# Shaping a nanobody against a Weissella sigma-70 region 4 protein

Target sequence: MAISKIFYEYFSGRYSINLKLCDITLNRLNISDATASVYNELKELINRQSETIETTLKVFPKDNQDIITKSYGKDKLTADALAKMYNTTPNHINKVRQKFTQSYKKNGGDVTSHHDILAKLH

Starting nanobody: EVQLVESGGGLVQAGESLRLSCAASGSISSINNMGWYRQPPGKQREGVAAISSSDLIQYAESVKGRFAISKANAKNTVYLQMNSLRPEDTAVYYCKVFVGSNIYWGQGTQVTVSS

Modelled complex:
Amino acid sequence: MAISKIFYEYFSGRYSINLKLCDITLNRLNISDATASVYNELKELINRQSETIETTLKVFPKDNQDIITKSYGKDKLTADALAKMYNTTPNHINKVRQKFTQSYKKNGGDVTSHHDILAKLH
Amino acid sequence: EVQLVESGGGLVQAGESLRLSCAASGSISSINNMGWYRQPPGKQREGVAAISSSDLIQYAESVKGRFAISKANAKNTVYLQMNSLRPEDTAVYYCKVFVGSNIYWGQGTQVTVSS
Repeated sequence: MAISKIFYEYFSGRYSINLKLCDITLNRLNISDATASVYNELKELINRQSETIETTLKVFPKDNQDIITKSYGKDKLTADALAKMYNTTPNHINKVRQKFTQSYKKNGGDVTSHHDILAKLH
Repeated sequence: EVQLVESGGGLVQAGESLRLSCAASGSISSINNMGWYRQPPGKQREGVAAISSSDLIQYAESVKGRFAISKANAKNTVYLQMNSLRPEDTAVYYCKVFVGSNIYWGQGTQVTVSS
């Protein structure tokens, strides 16, 4: 899984939805222990990835935090659009995105796919 | 290395109340979900109530309006308030706790409701 997909899912709010779905599933009275173990693992993965994203983001300059959030948020603003907003170049915007990805990795960011966890259900 | 201790069971008359407690101890990293299950005599274990870390609550239809689940996070404890008890509530009651990705079960506490 590309690391950018993790960022798209986190900043678009999909991780928050997925956490709610994990809680609903884990709260089913007749859930098997095997299924519950997989959903607990998924919940823990989402929380680890989310925490690393936030700790990585916090150390960026405020404008770069906004660039990252808007790059991967619901609107998925392009480098061209963000360059206009910040009176800069698309190349600068892409370098901010690349620096964020590198910093996530350097901070030990988990790159495990949620699909690979859920595949354990079969 | 996580231990669950249920308490509060016993023998009561129909219509009376009991409160069950389940305290988790040991190497507790995080508690995700907590719940109560019961095994009536000669029957399969069945779910009674569950509460998530985000306070989502689910009840078995047979106990809705009579039982209330709650938790005290600072004590790593889940409770089951059982009101208006009926003979069919007679069972061994177990707590179930999710600590990280691991699932732990209590040893069970007997609840007997005489008519």

The target is an RNA polymerase sigma-70 region 4 domain-containing protein from Weissella, or possibly one domain of it. The site runs from the target's helical Asp23, Ile24, Leu26 and Asn27, through a loop bearing Leu29, to a helical stretch from Asp33 to Glu44. The nanobody starts with CDR2 near Asn27, CDR3 along Asp33, Ala36 and Asn40, and CDR1 reaching Leu26, Asn27 and Lys43.

All structures and effects here are a model's predictions, and none has been verified by experiment. Substitutions are always in the nanobody, which is numbered sequentially rather than by an antibody scheme. Each candidate is built on the running best and compared with it.

## 1. What does Q58W do in CDR2?

Q58W is predicted to weaken binding greatly. Gln58 rests against the target's Leu29, but with tryptophan the nanobody has no reliable placement. The double ring is probably too bulky beside this target loop.

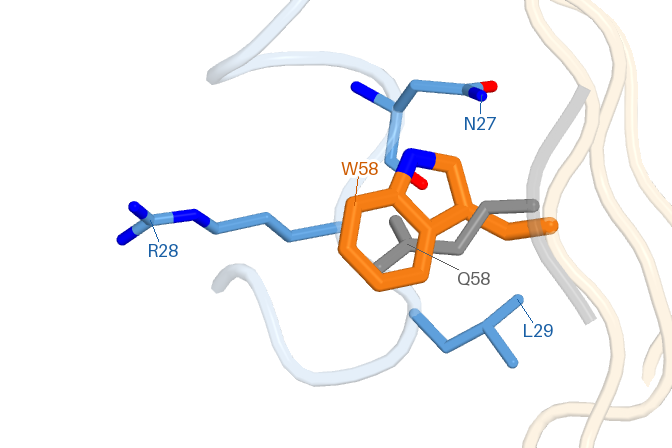
Q58W is shown near target Asn27, Arg28 and Leu29, with the old side chain gray, the new one orange and target residues blue. Dashes in these pictures mark polar contacts in a single prediction; some don't hold up in repeat predictions, and the text doesn't count them.

## 2. How do N32L and S52T fare together?

This candidate, altered in CDR1 and CDR2, is expected to be a weaker binder. Originally Asn32 lies against target Lys43, and Ser52 makes a backbone hydrogen bond with target Asn27. The new complex is too uncertain to read. Losing a polar amide or adding a methyl branch could each be responsible.

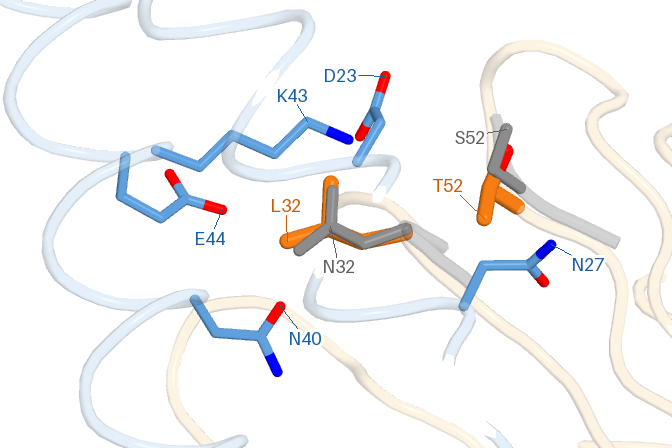
N32L and S52T appear with target Asp23, Asn27, Asn40, Lys43 and Glu44.

## 3. What happens with A50N in CDR2?

Predicted binding stays about the same with A50N. Alanine only grazes target Asn27 and Leu29, whereas asparagine sits against both and hydrogen-bonds to the Asn27 backbone. Stripping water from the amide may cost as much as the bond returns.

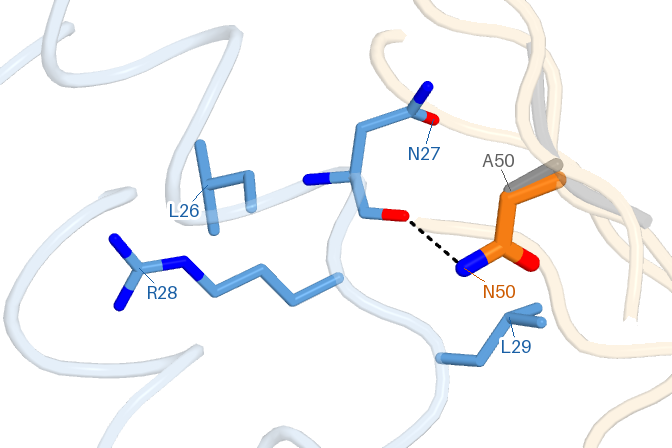
A50N is drawn beside target Leu26, Asn27, Arg28 and Leu29.

## 4. Does I57L in CDR2 make a difference?

I57L leaves predicted binding essentially unchanged. Both isomers merely brush target Asn27, so their shape seems to matter little. Over in CDR1, Ser30 gains a hydrogen bond to target Glu44, without evident benefit.

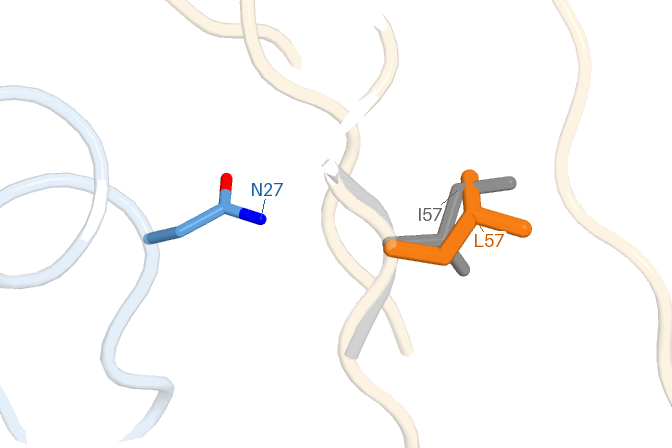
I57L is shown with target Asn27.

## 5. What comes of Q58T in CDR2?

Q58T is predicted to strengthen binding, and this candidate becomes the running best. Threonine keeps glutamine's contact with target Leu29 and adds hydrogen bonds to the side chain and backbone of target Asn27. Leu56 also settles against Asn27, while Ser101 leaves target Asn40. A short side chain with a hydroxyl seems to fit where tryptophan does not.

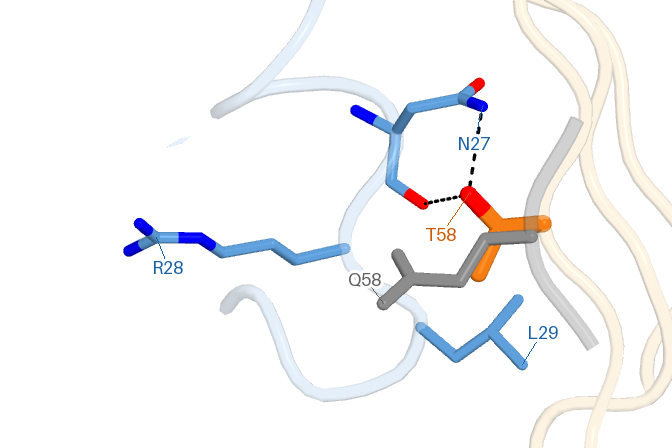
Q58T appears beside target Asn27, Arg28 and Leu29.

## 6. How does N102Y in CDR3 compare?

With N102Y, expected binding hardly moves. Asparagine and tyrosine alike make only glancing contact with target Asn40, so the ring apparently finds no surface to use.

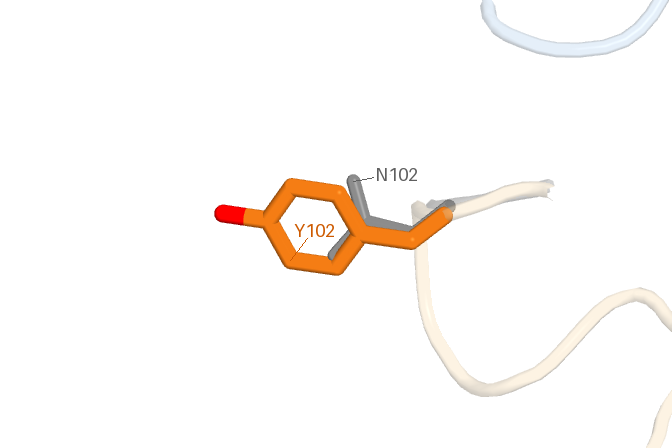
N102Y is shown with no target residue close enough to draw.

## 7. What is the effect of S30W in CDR1?

S30W is predicted to bind about as well as the running best. Serine scarcely reaches target Glu44 here, while tryptophan lies against it, and Leu56 picks up contact with target Asp23. Covering a charged, probably exposed side chain with a ring seems to offer little.

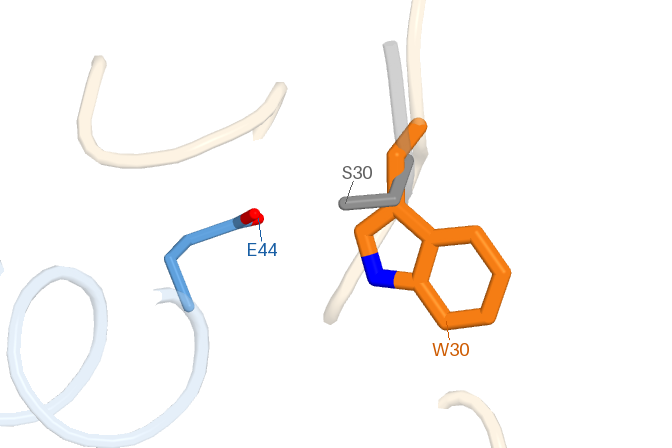
S30W is drawn next to target Glu44.

## 8. What does I103V do in CDR3?

No real change in binding is predicted for I103V. Isoleucine touches target Asp33, Ala36 and Ser37, and the shorter valine keeps only Asp33. Meanwhile Asn32 shifts from target Lys43 to Asn40, and Phe98 loses target Leu26. The contacts do not explain why these losses are tolerated.

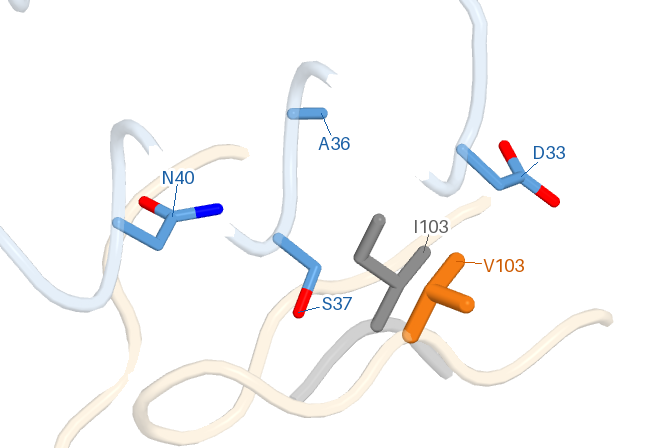
I103V appears with target Asp33, Ala36, Ser37 and Asn40.

## 9. How does I57F in CDR2 fare?

The I57F candidate is expected to be neither a stronger nor a weaker binder. Like isoleucine, phenylalanine only skims target Asn27, which suggests that this side chain lies mostly outside the interface.

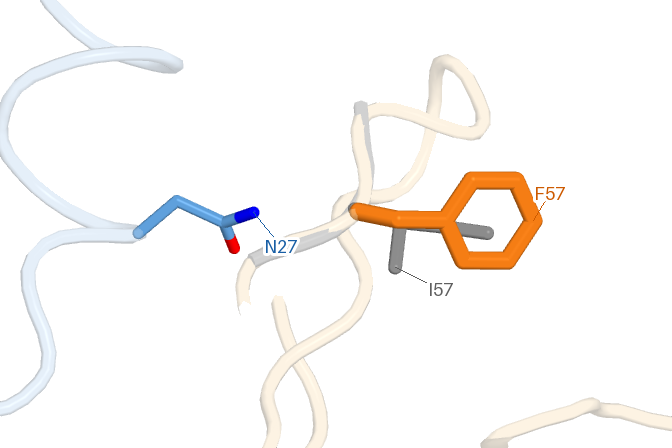
I57F is shown with target Asn27.

## 10. What does I57L do alongside Thr58?

Again, I57L has no appreciable effect on predicted binding. Leucine stays as marginal to target Asn27 as isoleucine, even with a different neighbor.

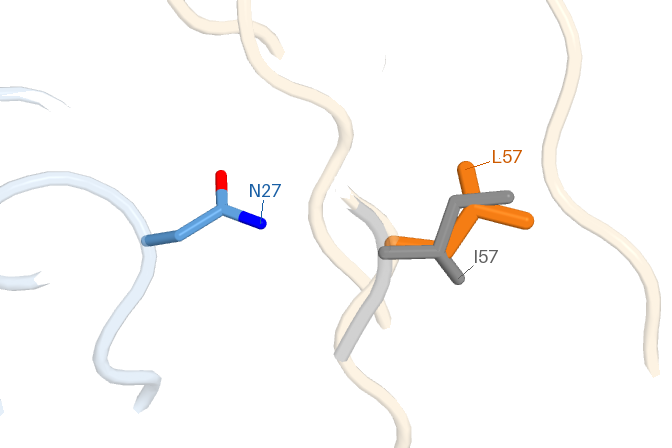
I57L is drawn near target Asn27.

## 11. What follows from S52F with L56Y in CDR2?

The pair is predicted to weaken binding sharply. In the running best, Ser52 lies against target Asp23 and Leu56 against target Ile24 and Asn27, and both make backbone hydrogen bonds with Asn27. With the aromatic rings, no dependable complex emerges. Crowding against the helix is plausible, though either substitution could be the cause.

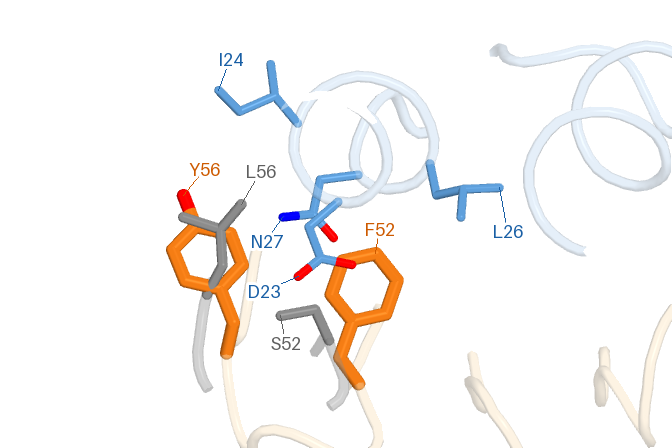
S52F and L56Y appear with target Asp23, Ile24, Leu26 and Asn27.

## 12. Does T58S in CDR2 change anything?

T58S holds predicted binding level, and Thr58 stays. Serine reproduces threonine's hydrogen bonds to target Asn27 and its contact with target Leu29. Small size and the hydroxyl therefore seem to matter more than the methyl group.

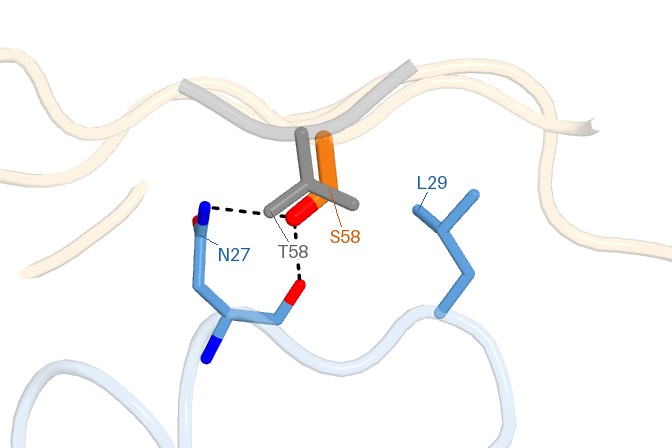
T58S is shown beside target Asn27 and Leu29.

## 13. What happens with F98L in CDR3?

The F98L candidate is expected to be a stronger binder and takes over as the running best. Phenylalanine touches target Leu26, Ala36 and Asn40, and leucine keeps Leu26 and Asn40. Asn32 gains contact with Asn40, while Thr58 gives up its bond to the target Asn27 backbone. Leucine may fit between the helices more comfortably than a rigid ring.

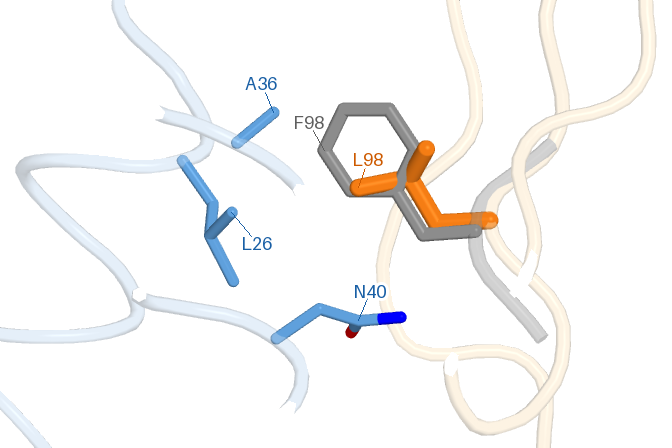
F98L is drawn with target Leu26, Ala36 and Asn40.

## 14. How does L98I in CDR3 compare?

L98I is predicted to weaken binding. Isoleucine keeps leucine's contact with target Asn40 but misses target Leu26. Asn32 also loses its backbone hydrogen bond with target Lys43, and Ser52 parts from target Asp23. Branching closer to the backbone probably gives the wrong shape for this spot.

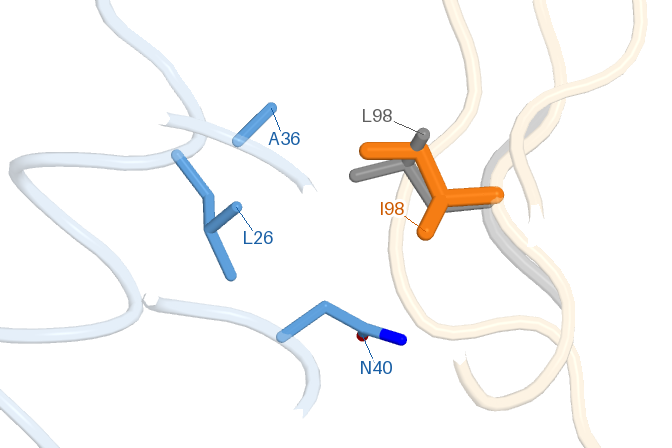
L98I appears with target Leu26, Ala36 and Asn40.

## 15. What do V99A and I103L do together in CDR3?

Together they are predicted to strengthen binding greatly, and both pass into the running best. Neither valine nor alanine at 99 has lasting contact with the target, and Leu103 rests on target Asp33 as isoleucine does. Framework Trp105 now presses against Asp33, while Lys96 loses its salt bridge to it. These shifts do not readily explain so large a gain. CDR3 may settle better, but neither substitution can be credited alone.

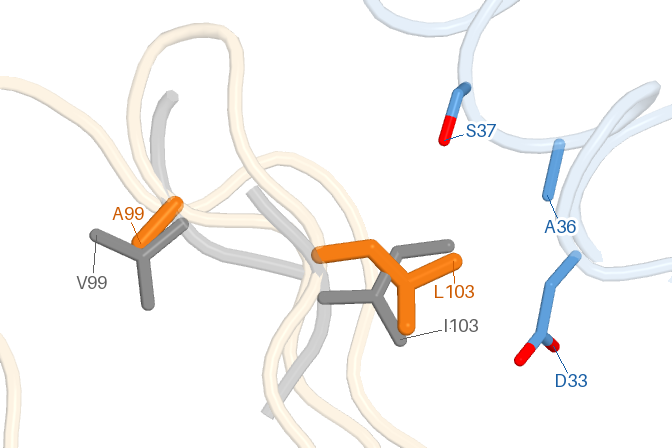
I103L and V99A are shown with target Asp33, Ala36 and Ser37.

## 16. What comes of S54F in CDR2?

Expected binding is much the same with S54F. Serine's hydrogen bond to target Asp23 gives way to a ring lying on target Leu19, Lys20 and Asp23. Ser52 switches from resting on Asp23 to hydrogen-bonding with it, and Leu56 loses touch with it. Tyr37 and Ile51 gain backbone-mediated bonds to target Leu29 and Asn27, respectively. The exchanges appear to cancel.

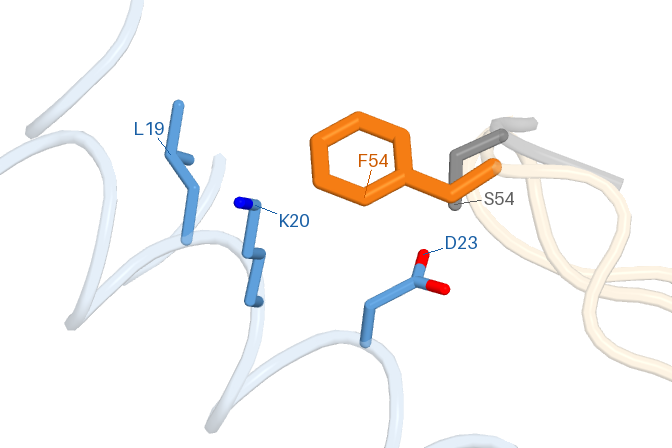
S54F is drawn beside target Leu19, Lys20 and Asp23.

## 17. What is the effect of L103H in CDR3?

With L103H, the nanobody is expected to be a weaker binder. Histidine hydrogen-bonds to target Asp33, where leucine simply rests against it. In CDR1, Ser30 loses its bond to target Glu44, and Asn32 trades its packing and backbone bond with target Lys43 for a side-chain bond. Asn33 and Tyr37 gain bonds to the target backbone at Leu26 and Leu29. The polar ring may shift the whole nanobody, at a cost these bonds do not repay.

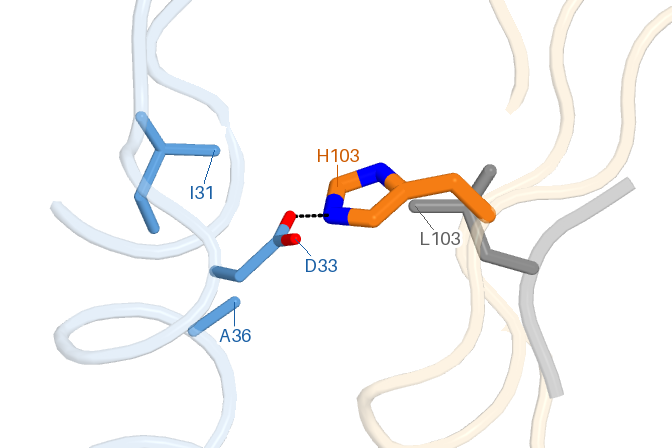
L103H appears with target Ile31, Asp33 and Ala36, the old binder laid onto the new pose.

## 18. How do S52T and L98Y fare together?

These CDR2 and CDR3 substitutions are predicted to weaken binding severely. Thr52 keeps serine's contact with target Asp23 and adds target Asn27, whose backbone bonds to Thr58 again. Tyr98, however, touches target Ala36 in place of leucine's Leu26 and Asn40. Asn33 also loses Leu26, and Trp105 loses its hold on target Asp33. Tyrosine's bulk may displace CDR3, but S52T occurs only in pairs predicted to bind more weakly, so its share is unknown.

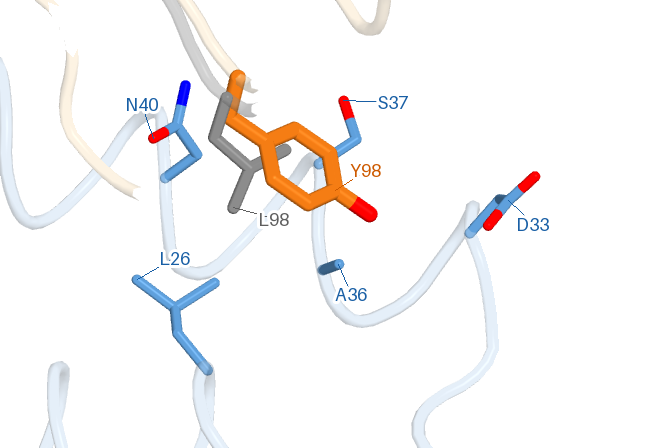
L98Y is shown with target Leu26, Asp33, Ala36, Ser37 and Asn40.

## The resulting design

The overall best is candidate 15, carrying Q58T, F98L, V99A and I103L. It has a confidently modelled interface and is expected to be a far stronger binder than the starting nanobody.

Its sequence: EVQLVESGGGLVQAGESLRLSCAASGSISSINNMGWYRQPPGKQREGVAAISSSDLITYAESVKGRFAISKANAKNTVYLQMNSLRPEDTAVYYCKVLAGSNLYWGQGTQVTVSS

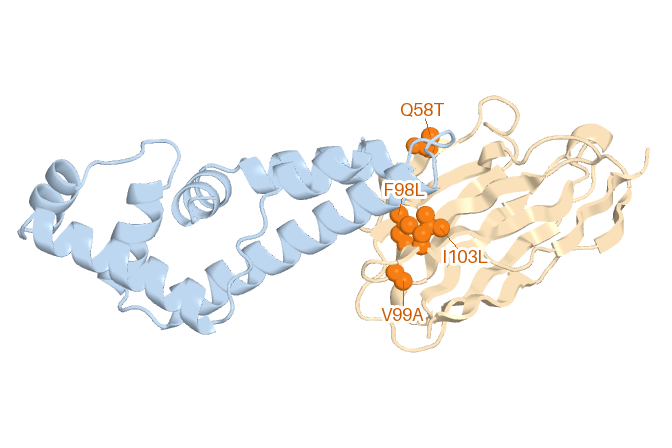
The whole final complex is shown with the target pale blue, the binder pale orange and the side chains that differ from the start as orange spheres.

## What this target wants from a binder

The predictions favor a close fit of modestly sized side chains. Target Asn27 is the hub, hydrogen-bonded by the nanobody's Asn33, Thr58 and Leu56 backbone. Position 58 does best with a small hydroxyl residue, threonine or serine. At 98, against target Leu26 and Asn40, leucine is preferred to phenylalanine and isoleucine. Beside target Asp33 and the nanobody's Trp105, position 103 favors an aliphatic side chain, with the best result coming from Leu103 paired with Ala99.

Polar residues complete the modelled interface: Ser30, Asn32 and Ser53 serve the target's Asn40, Lys43 and Glu44 patch, and Ser54 bonds to target Asp23. The substitutions tried at 30, 50, 54, 57 and 102 make little predicted difference, even when they add contacts.

The predictions argue against tryptophan at 58, isoleucine at 98 and histidine at 103, and against the pairs N32L with S52T, S52F with L56Y, and S52T with L98Y. Keeping Ser52 and Leu56 is the cautious choice, and an added ring or hydrogen bond is not in itself a sign of improvement.